The starting design is an 80-residue helical minibinder set against a DUF1398 domain-containing protein from Pseudooceanicola. Its third helix makes most of the contact, with the first two helices adding support.

Target sequence: MADIEKAHAVVDPDGVNDYLSALRQLGVAYYVSHICDGHSDFYDAAGNKLSTAPIHDRLTVAEQVDPKAAKLALGQHGRGETDYLTFARQLADAGIETWLMDPRARTCTFCCRAGEKLFSAPL

Starting binder sequence: MSRRERRRRYLREIKRIIERVSSSSSSSESRRRRRRSRFALLLSAAFIPLLHFISSEIMRRVYIALVKDDDDEEAEEEER

Predicted structure:
Amino acid sequence: MADIEKAHAVVDPDGVNDYLSALRQLGVAYYVSHICDGHSDFYDAAGNKLSTAPIHDRLTVAEQVDPKAAKLALGQHGRGETDYLTFARQLADAGIETWLMDPRARTCTFCCRAGEKLFSAPL
Amino acid sequence: MSRRERRRRYLREIKRIIERVSSSSSSSESRRRRRRSRFALLLSAAFIPLLHFISSEIMRRVYIALVKDDDDEEAEEEER
Repeated sequence: MADIEKAHAVVDPDGVNDYLSALRQLGVAYYVSHICDGHSDFYDAAGNKLSTAPIHDRLTVAEQVDPKAAKLALGQHGRGETDYLTFARQLADAGIETWLMDPRARTCTFCCRAGEKLFSAPL
Repeated sequence: MSRRERRRRYLREIKRIIERVSSSSSSSESRRRRRRSRFALLLSAAFIPLLHFISSEIMRRVYIALVKDDDDEEAEEEER
């Protein structure tokens, strides 16, 4: 038992690869998370959409973009320093409207209110 | 509970969800309808609550990639 668990930790220590694999097995081509209320839109390859309910009260996303503040928020959240609502408030104040998860390309892309890509990163 | 232990529980739960979806009934029309119903149920019951945990792990990977690019650029400029 311990040896099997150690092998899993070496292959996928944070669980992200298994998460991406699960999304692909469920038929998700990509999903878009919306900072304004925390809901996500999941799309399959045929373009069918499944939306979640909002998970927090509506936030105002700033029209002015601050990429440095956005990257700081990512770092704080990635270190476990913020819960999702705090993270969402920080991104909203930095002008981030959405982030797109592509489980096949293994990328996460962040966009402003106007729909422009601000940055993208591999997973 | 340690971070490693939470990760193990998370991985077991993800595997359980995948196995339940994969073992759905065999008819193509029935399978498609059943998959959509289970997709909505699993999404609302499993993936949405897990978003808070997995978002932190996702953003950790994103941040590391972005910081590495910045550090490499700064080191090159200092050498010039």

Every structure here is a prediction and every binding outcome is inferred from those predictions, with nothing measured.

On the binder's third helix, Phe47, Ile54 and Ile58 lie against target Tyr19, while Met59 reaches target Leu74, Phe87, Trp99 and Phe110. Binder Arg61 forms salt bridges with target Asp12 and Asp14. From the second helix, Phe39 rests on target Leu26, Val28 and Leu50, and from the first, Arg7 hydrogen-bonds to the backbone of target Pro13. Each mutant is built on and compared with the baseline, the best design up to that point.

The first mutant combines Leu11 to Asp, Ile48 to Val, Glu57 to Trp and Arg60 to Gln. The change is predicted to hurt binding. Originally, Leu11 and Ile48 only graze the target, Glu57 sits by target Asp14, and Arg60 hydrogen-bonds to the backbone of target Gly78. The mutant has no reliable placement, so there are no new contacts to read and no single replacement to blame.

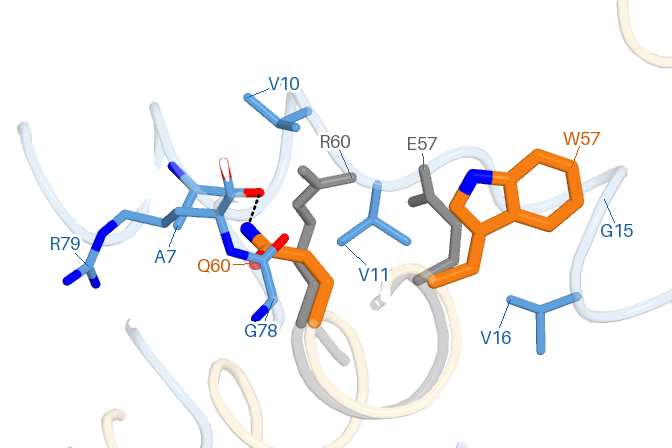
Arg60 to Gln and Glu57 to Trp near target Gly15, Val16, Gly78 and Arg79, with old side chains in gray, new ones in orange and target residues in blue. Dashes in these pictures mark polar contacts in a single prediction; only those that persist from model to model count as bonds in the text.

According to the prediction, Arg12 to Asn with Ala40 to Trp makes the binder no better or worse at holding the target. Position 12 has no lasting contact either way. Ala40 touches target Leu50, and the tryptophan also reaches Phe42 and Asp44, but binder Phe47 loses target Leu26. There seems to be room for a large ring here without a net reward.

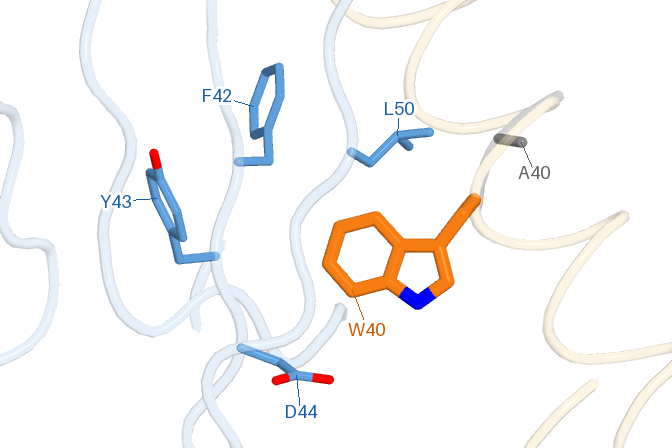
Ala40 to Trp beside target Phe42, Tyr43, Asp44 and Leu50.

For the mutant with Arg60 to His and Ala65 to Val, predicted affinity declines. In the baseline, Arg60 bonds to target Gly78 and Ala65 sits against target Pro122. A branched valine might crowd that spot, but the mutant's position on the target is too uncertain to check, and either replacement could be responsible.

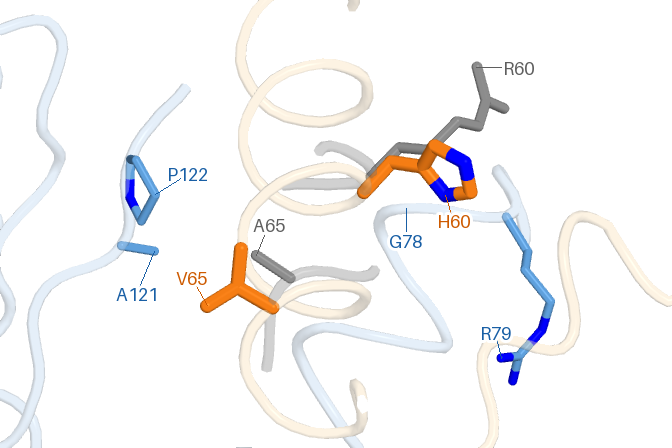
Arg60 to His and Ala65 to Val with target Gly78, Arg79, Ala121 and Pro122.

As for Ile54 to Met, the modelled binder ends up binding far better. Isoleucine touches only target Tyr19, whereas methionine keeps that contact and extends to Gly15 and Val16. Its longer, flexible side chain probably fits the start of this target helix more closely. Elsewhere, binder Leu11 meets target Tyr19, Lys15 meets target Asp18, and Arg38 bonds to the backbone of target Gln25, while Ile18 and Leu43 give up some contact. Met54 is carried forward in the new baseline.

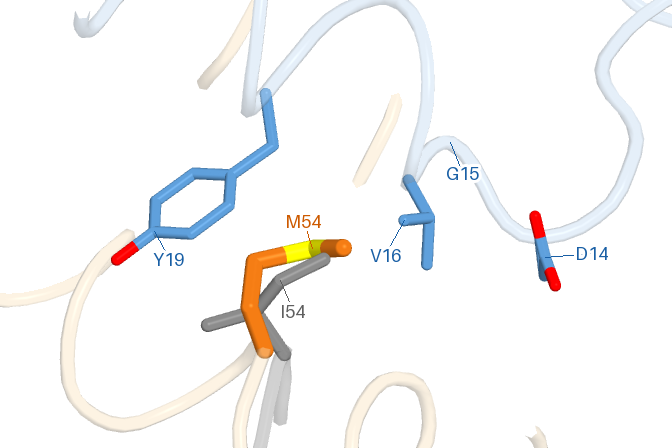
Ile54 to Met with target Asp14, Gly15, Val16 and Tyr19.

Changing Ser22 to Glu and Glu57 to Val is expected to hurt binding. Position 22 stays out of steady contact. Valine still touches target Asp14 and removes a clash of negative charges, which sounds helpful, but binder Lys15 loses its salt bridge to target Asp18 and Leu11 leaves target Gly15. A looser first helix may be the cost, though which replacement causes it is unclear.

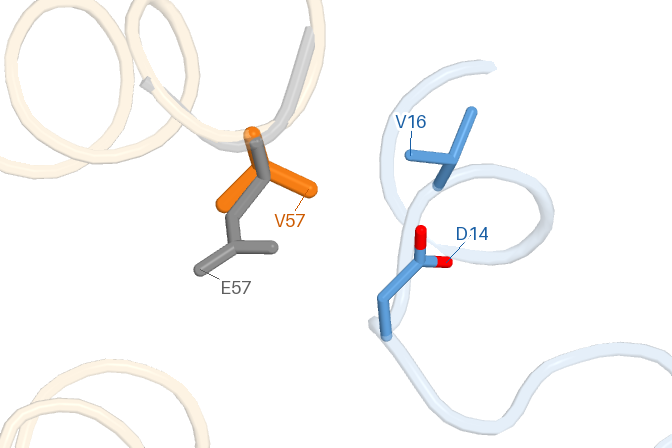
Glu57 to Val next to target Asp14 and Val16.

In the prediction, Arg4 to Ala with Ser55 to Ile makes the binder better at holding the target. Arg4 only brushes target Pro13, and alanine makes no steady contact. Ser55 hydrogen-bonds to target His77 and touches Tyr84; isoleucine gives up the bond, keeps Tyr84 and adds Trp99. A nonpolar side chain between these aromatics is the likelier source of the gain, although the replacements are not tested separately. Ala4 and Ile55 both join the baseline.

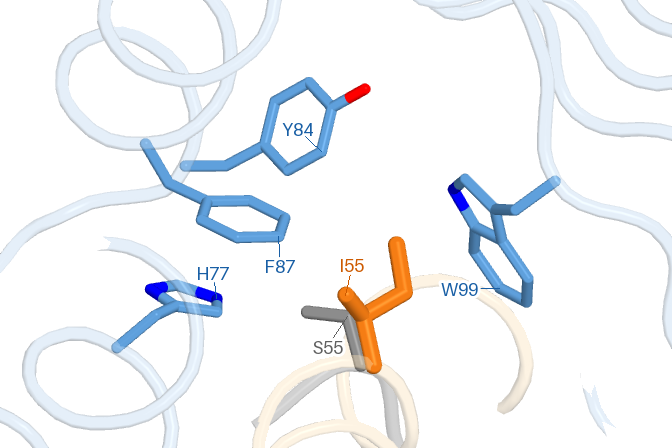
Ser55 to Ile among target His77, Tyr84, Phe87 and Trp99.

For the Leu51 to Lys mutant, computed affinity drops. Both side chains lie against target Tyr31 and Phe42, and lysine even adds a hydrogen bond to Ser40. That bond probably cannot repay the cost of moving a charge out of water into aromatic surroundings. Binder Leu11 and Ile48 also lose contact with target Tyr19 and Thr52, respectively.

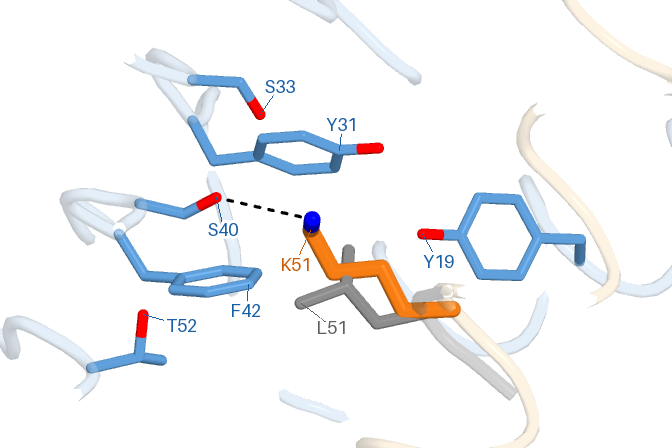
Leu51 to Lys with target Tyr19, Tyr31, Ser40 and Phe42.

With Arg12 to Lys, Glu57 to Lys, Met59 to Leu and Tyr63 to Gln, the binder is predicted to end up binding far worse. Position 12 remains free, and Lys57 only skims target Asp14 without forming a salt bridge. Where Met59 reaches target Leu74, Phe87, Trp99 and Phe110, leucine keeps only Phe87. Gln63 retains target Leu74 and Gly75 but loses Lys71, and binder Arg7 lets go of target Pro13 and Asp14. An underfilled pocket around position 59 is a plausible cause, but it is not isolated from the rest.

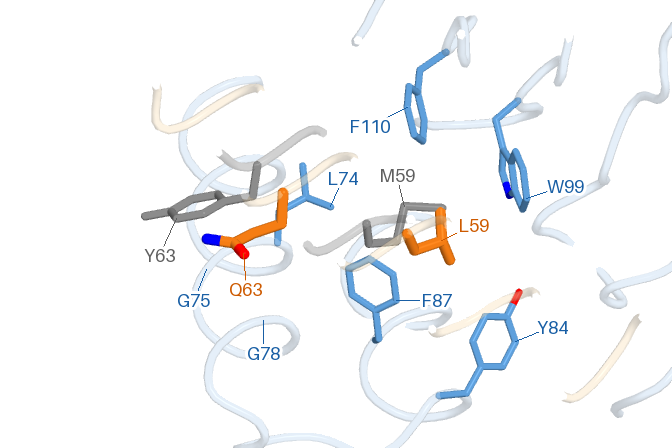
Met59 to Leu and Tyr63 to Gln with target Leu74, Gly75, Phe87, Trp99 and Phe110.

Replacing Ser56 with Pro and Arg60 with Asp hurts predicted binding. Proline touches target His77 just as serine does. In this baseline Arg60 forms a salt bridge with target Asp14, which aspartate cannot, leaving only the contact with Gly78. Binder Arg7 also loses its hydrogen bonds to the backbone of target Pro13 and Asp14, so a weaker hold on that loop may contribute.

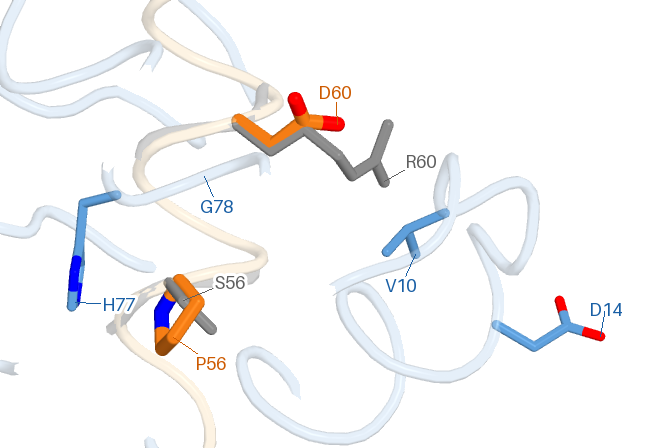
Arg60 to Asp and Ser56 to Pro near target Asp14, His77 and Gly78.

According to the prediction, Ser56 to Pro alone leaves the binder about as good at holding the target. The contact with target His77 persists, and binder Phe39 picks up target Asn48. Proline often disrupts a helix, but this position appears to accommodate it.

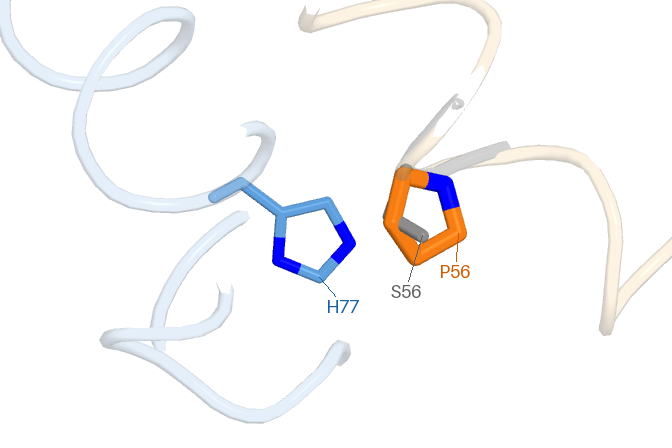
Ser56 to Pro beside target His77.

For the Arg61 to Lys mutant, predicted affinity holds steady. Lysine keeps the salt bridge to target Asp14 and the contacts with Val16 and Leu123. It loses the bridge to Asp12, but also avoids arginine's close approach to the positive target Arg106, and these effects may cancel.

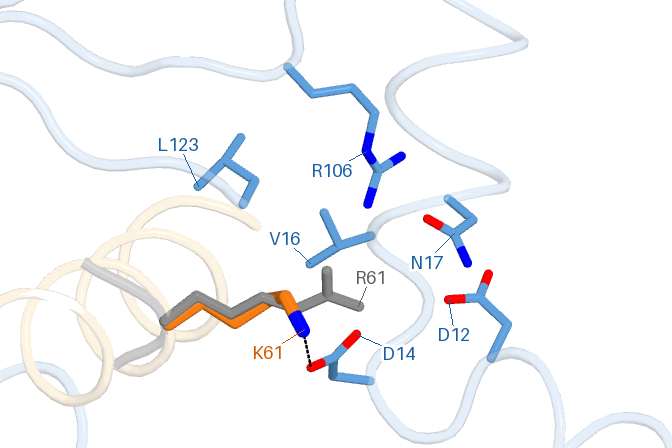
Arg61 to Lys with target Asp12, Asp14, Val16, Arg106 and Leu123.

As for Ile18 to Trp, the binder ends up binding far worse in the model. Isoleucine rests on target Gln25 and Leu26, while the much larger tryptophan touches only Gln25. Binder Lys15 loses its salt bridge to target Asp18, and Phe39 loses target Gly27 and Tyr43. The ring is probably too bulky for this spot and disturbs how the neighboring parts sit.

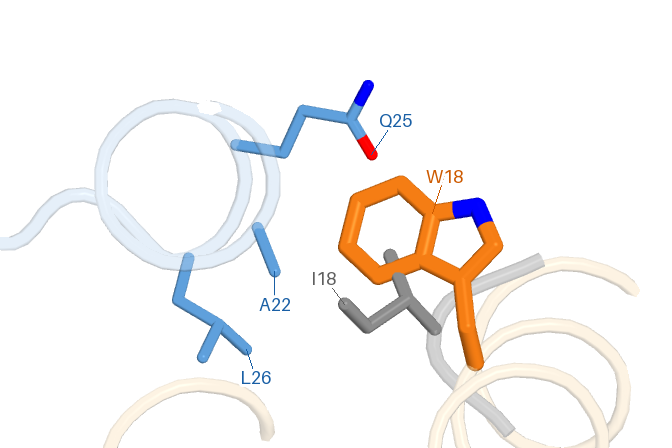
Ile18 to Trp against target Ala22, Gln25 and Leu26.

On its own, Arg60 to Asp is neutral for predicted binding. The salt bridge to target Asp14 disappears and the Gly78 contact stays, so that bridge seems dispensable. Neither this replacement nor Ser56 to Pro alone reproduces the decline seen when they are paired.

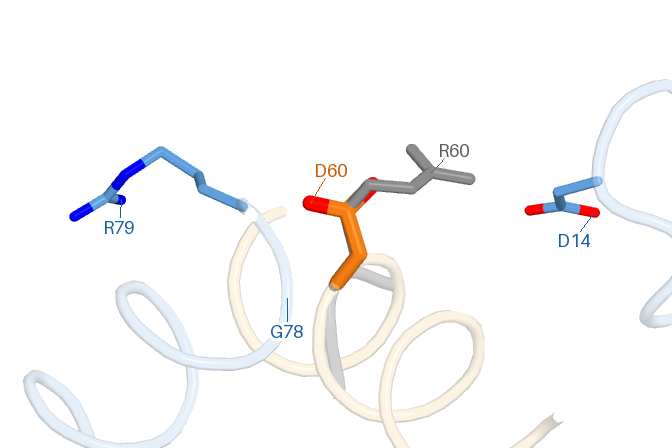
Arg60 to Asp near target Asp14, Gly78 and Arg79.

By the prediction, Phe39 to Glu with Arg60 to Asp makes the binder worse at holding the target. Phe39 spreads across target Gly27, Val28, Phe42, Tyr43, Asp44 and Leu50, and glutamate keeps only Leu50. Asp60 behaves as it does alone, where it is neutral, which points to position 39. The likely cost is trading a broad aromatic contact for a negative charge near target Asp44.

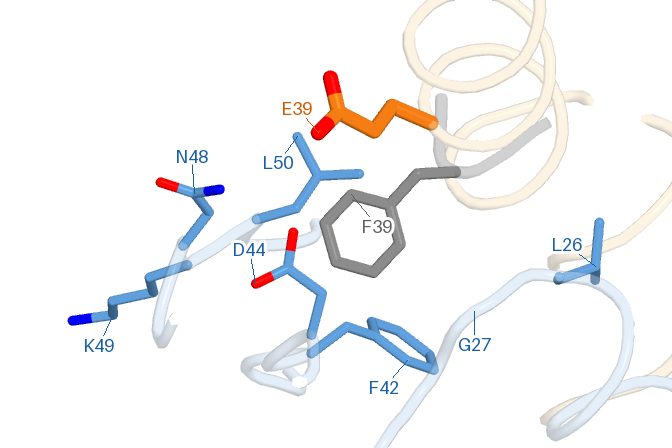
Phe39 to Glu with target Gly27, Phe42, Asp44 and Leu50.

For the mutant combining Arg7 to Gly, Met54 to Ile, Val62 to Thr and Leu66 to Val, computed affinity declines sharply. In the baseline, Arg7 bonds to the backbone of target Pro13 and Asp14, and Met54 covers target Gly15, Val16 and Tyr19. Val62 sits on target Cys108, Phe110 and Ala121, and Leu66 on Lys71, Phe119 and Ala121. No dependable complex emerges for the mutant. Undoing the earlier methionine gain probably contributes, but the other replacements cannot be judged individually.

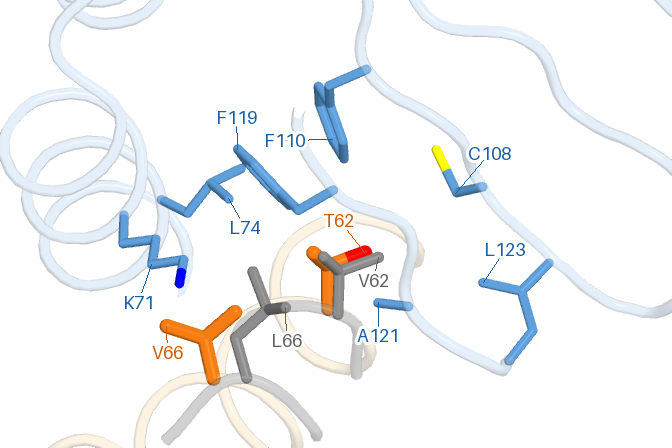
Val62 to Thr and Leu66 to Val with target Lys71, Cys108, Phe110, Phe119 and Ala121.

With Arg38 to Lys, the binder is expected to bind about as well as before. Arginine hydrogen-bonds to the backbone of target Gln25, whereas lysine only brushes Gln25 and Leu26. That bond apparently adds little.

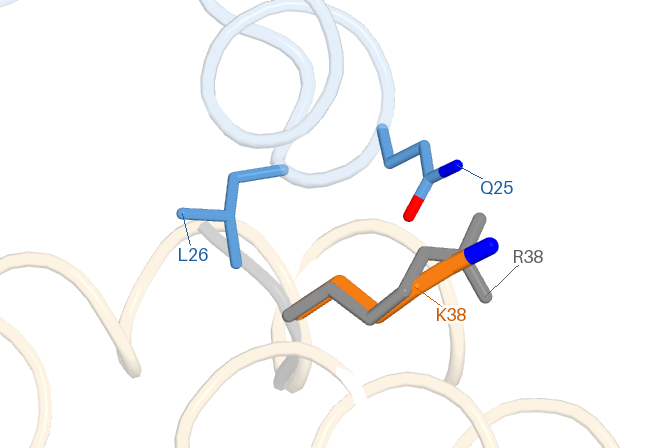
Arg38 to Lys beside target Gln25 and Leu26.

Combining Arg32 to Glu, Arg38 to Lys, Ser56 to Pro and Arg60 to Asp is predicted to help binding. Position 32 has no steady target contact before or after. Lys38 gives up the bond to target Gln25, Pro56 stays on target His77, and Asp60 keeps target Gly78 without the Asp14 bridge. Binder Phe39 gains target Asn48, and Glu57 no longer has its charge close to target Asp14. These small shifts do not clearly explain the gain, particularly as Pro56 and Asp60 do worse as a pair. Glu32 is never tested alone, so the credit belongs to the combination, and all four replacements are kept.

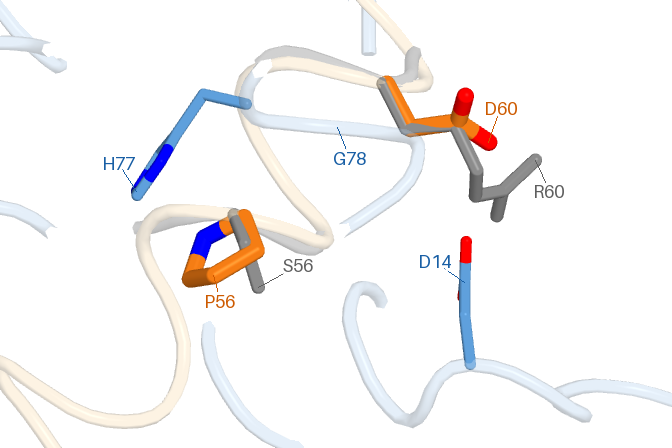
Arg60 to Asp and Ser56 to Pro with target Asp14, His77 and Gly78.

That mutant is the best design overall, with a confidently modelled interface and far better predicted binding than the start. It carries Ala4, Glu32, Lys38, Met54, Ile55, Pro56 and Asp60.

Final binder sequence: MSRAERRRRYLREIKRIIERVSSSSSSSESRERRRRSKFALLLSAAFIPLLHFMIPEIMDRVYIALVKDDDDEEAEEEER

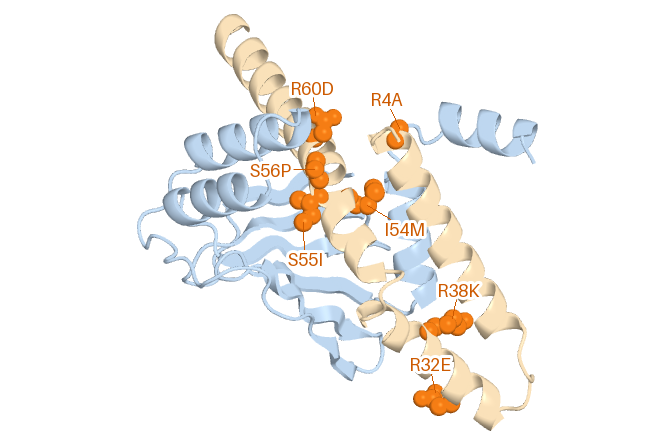
The whole final complex, with the target in pale blue, the binder in pale orange and the side chains that differ from the start as orange spheres.

Against this target, the predictions favor well-fitted nonpolar side chains along the binder's third helix. The clearest cases are methionine at 54, reaching target Gly15, Val16 and Tyr19, and an uncharged leucine at 51 against target Tyr31 and Phe42. They also favor an aromatic at 39 and a compact hydrophobe at 18. Evidence from combined replacements, which is less certain, supports isoleucine at 55 by target Tyr84 and Trp99, methionine at 59 in the neighboring pocket, and keeping Val62, Tyr63 and Leu66.

Among the polar contacts, binder Arg7 holds the backbone of target Pro13 and Asp14 in the best design, and either arginine or lysine serves at 61 opposite Asp14. Positions 38, 56 and 60 tolerate the single replacements tried, though their combined effect depends on context. The predictions argue against lysine at 51, glutamate at 39, tryptophan-sized bulk at 18, and shortening several of the main hydrophobic side chains at once.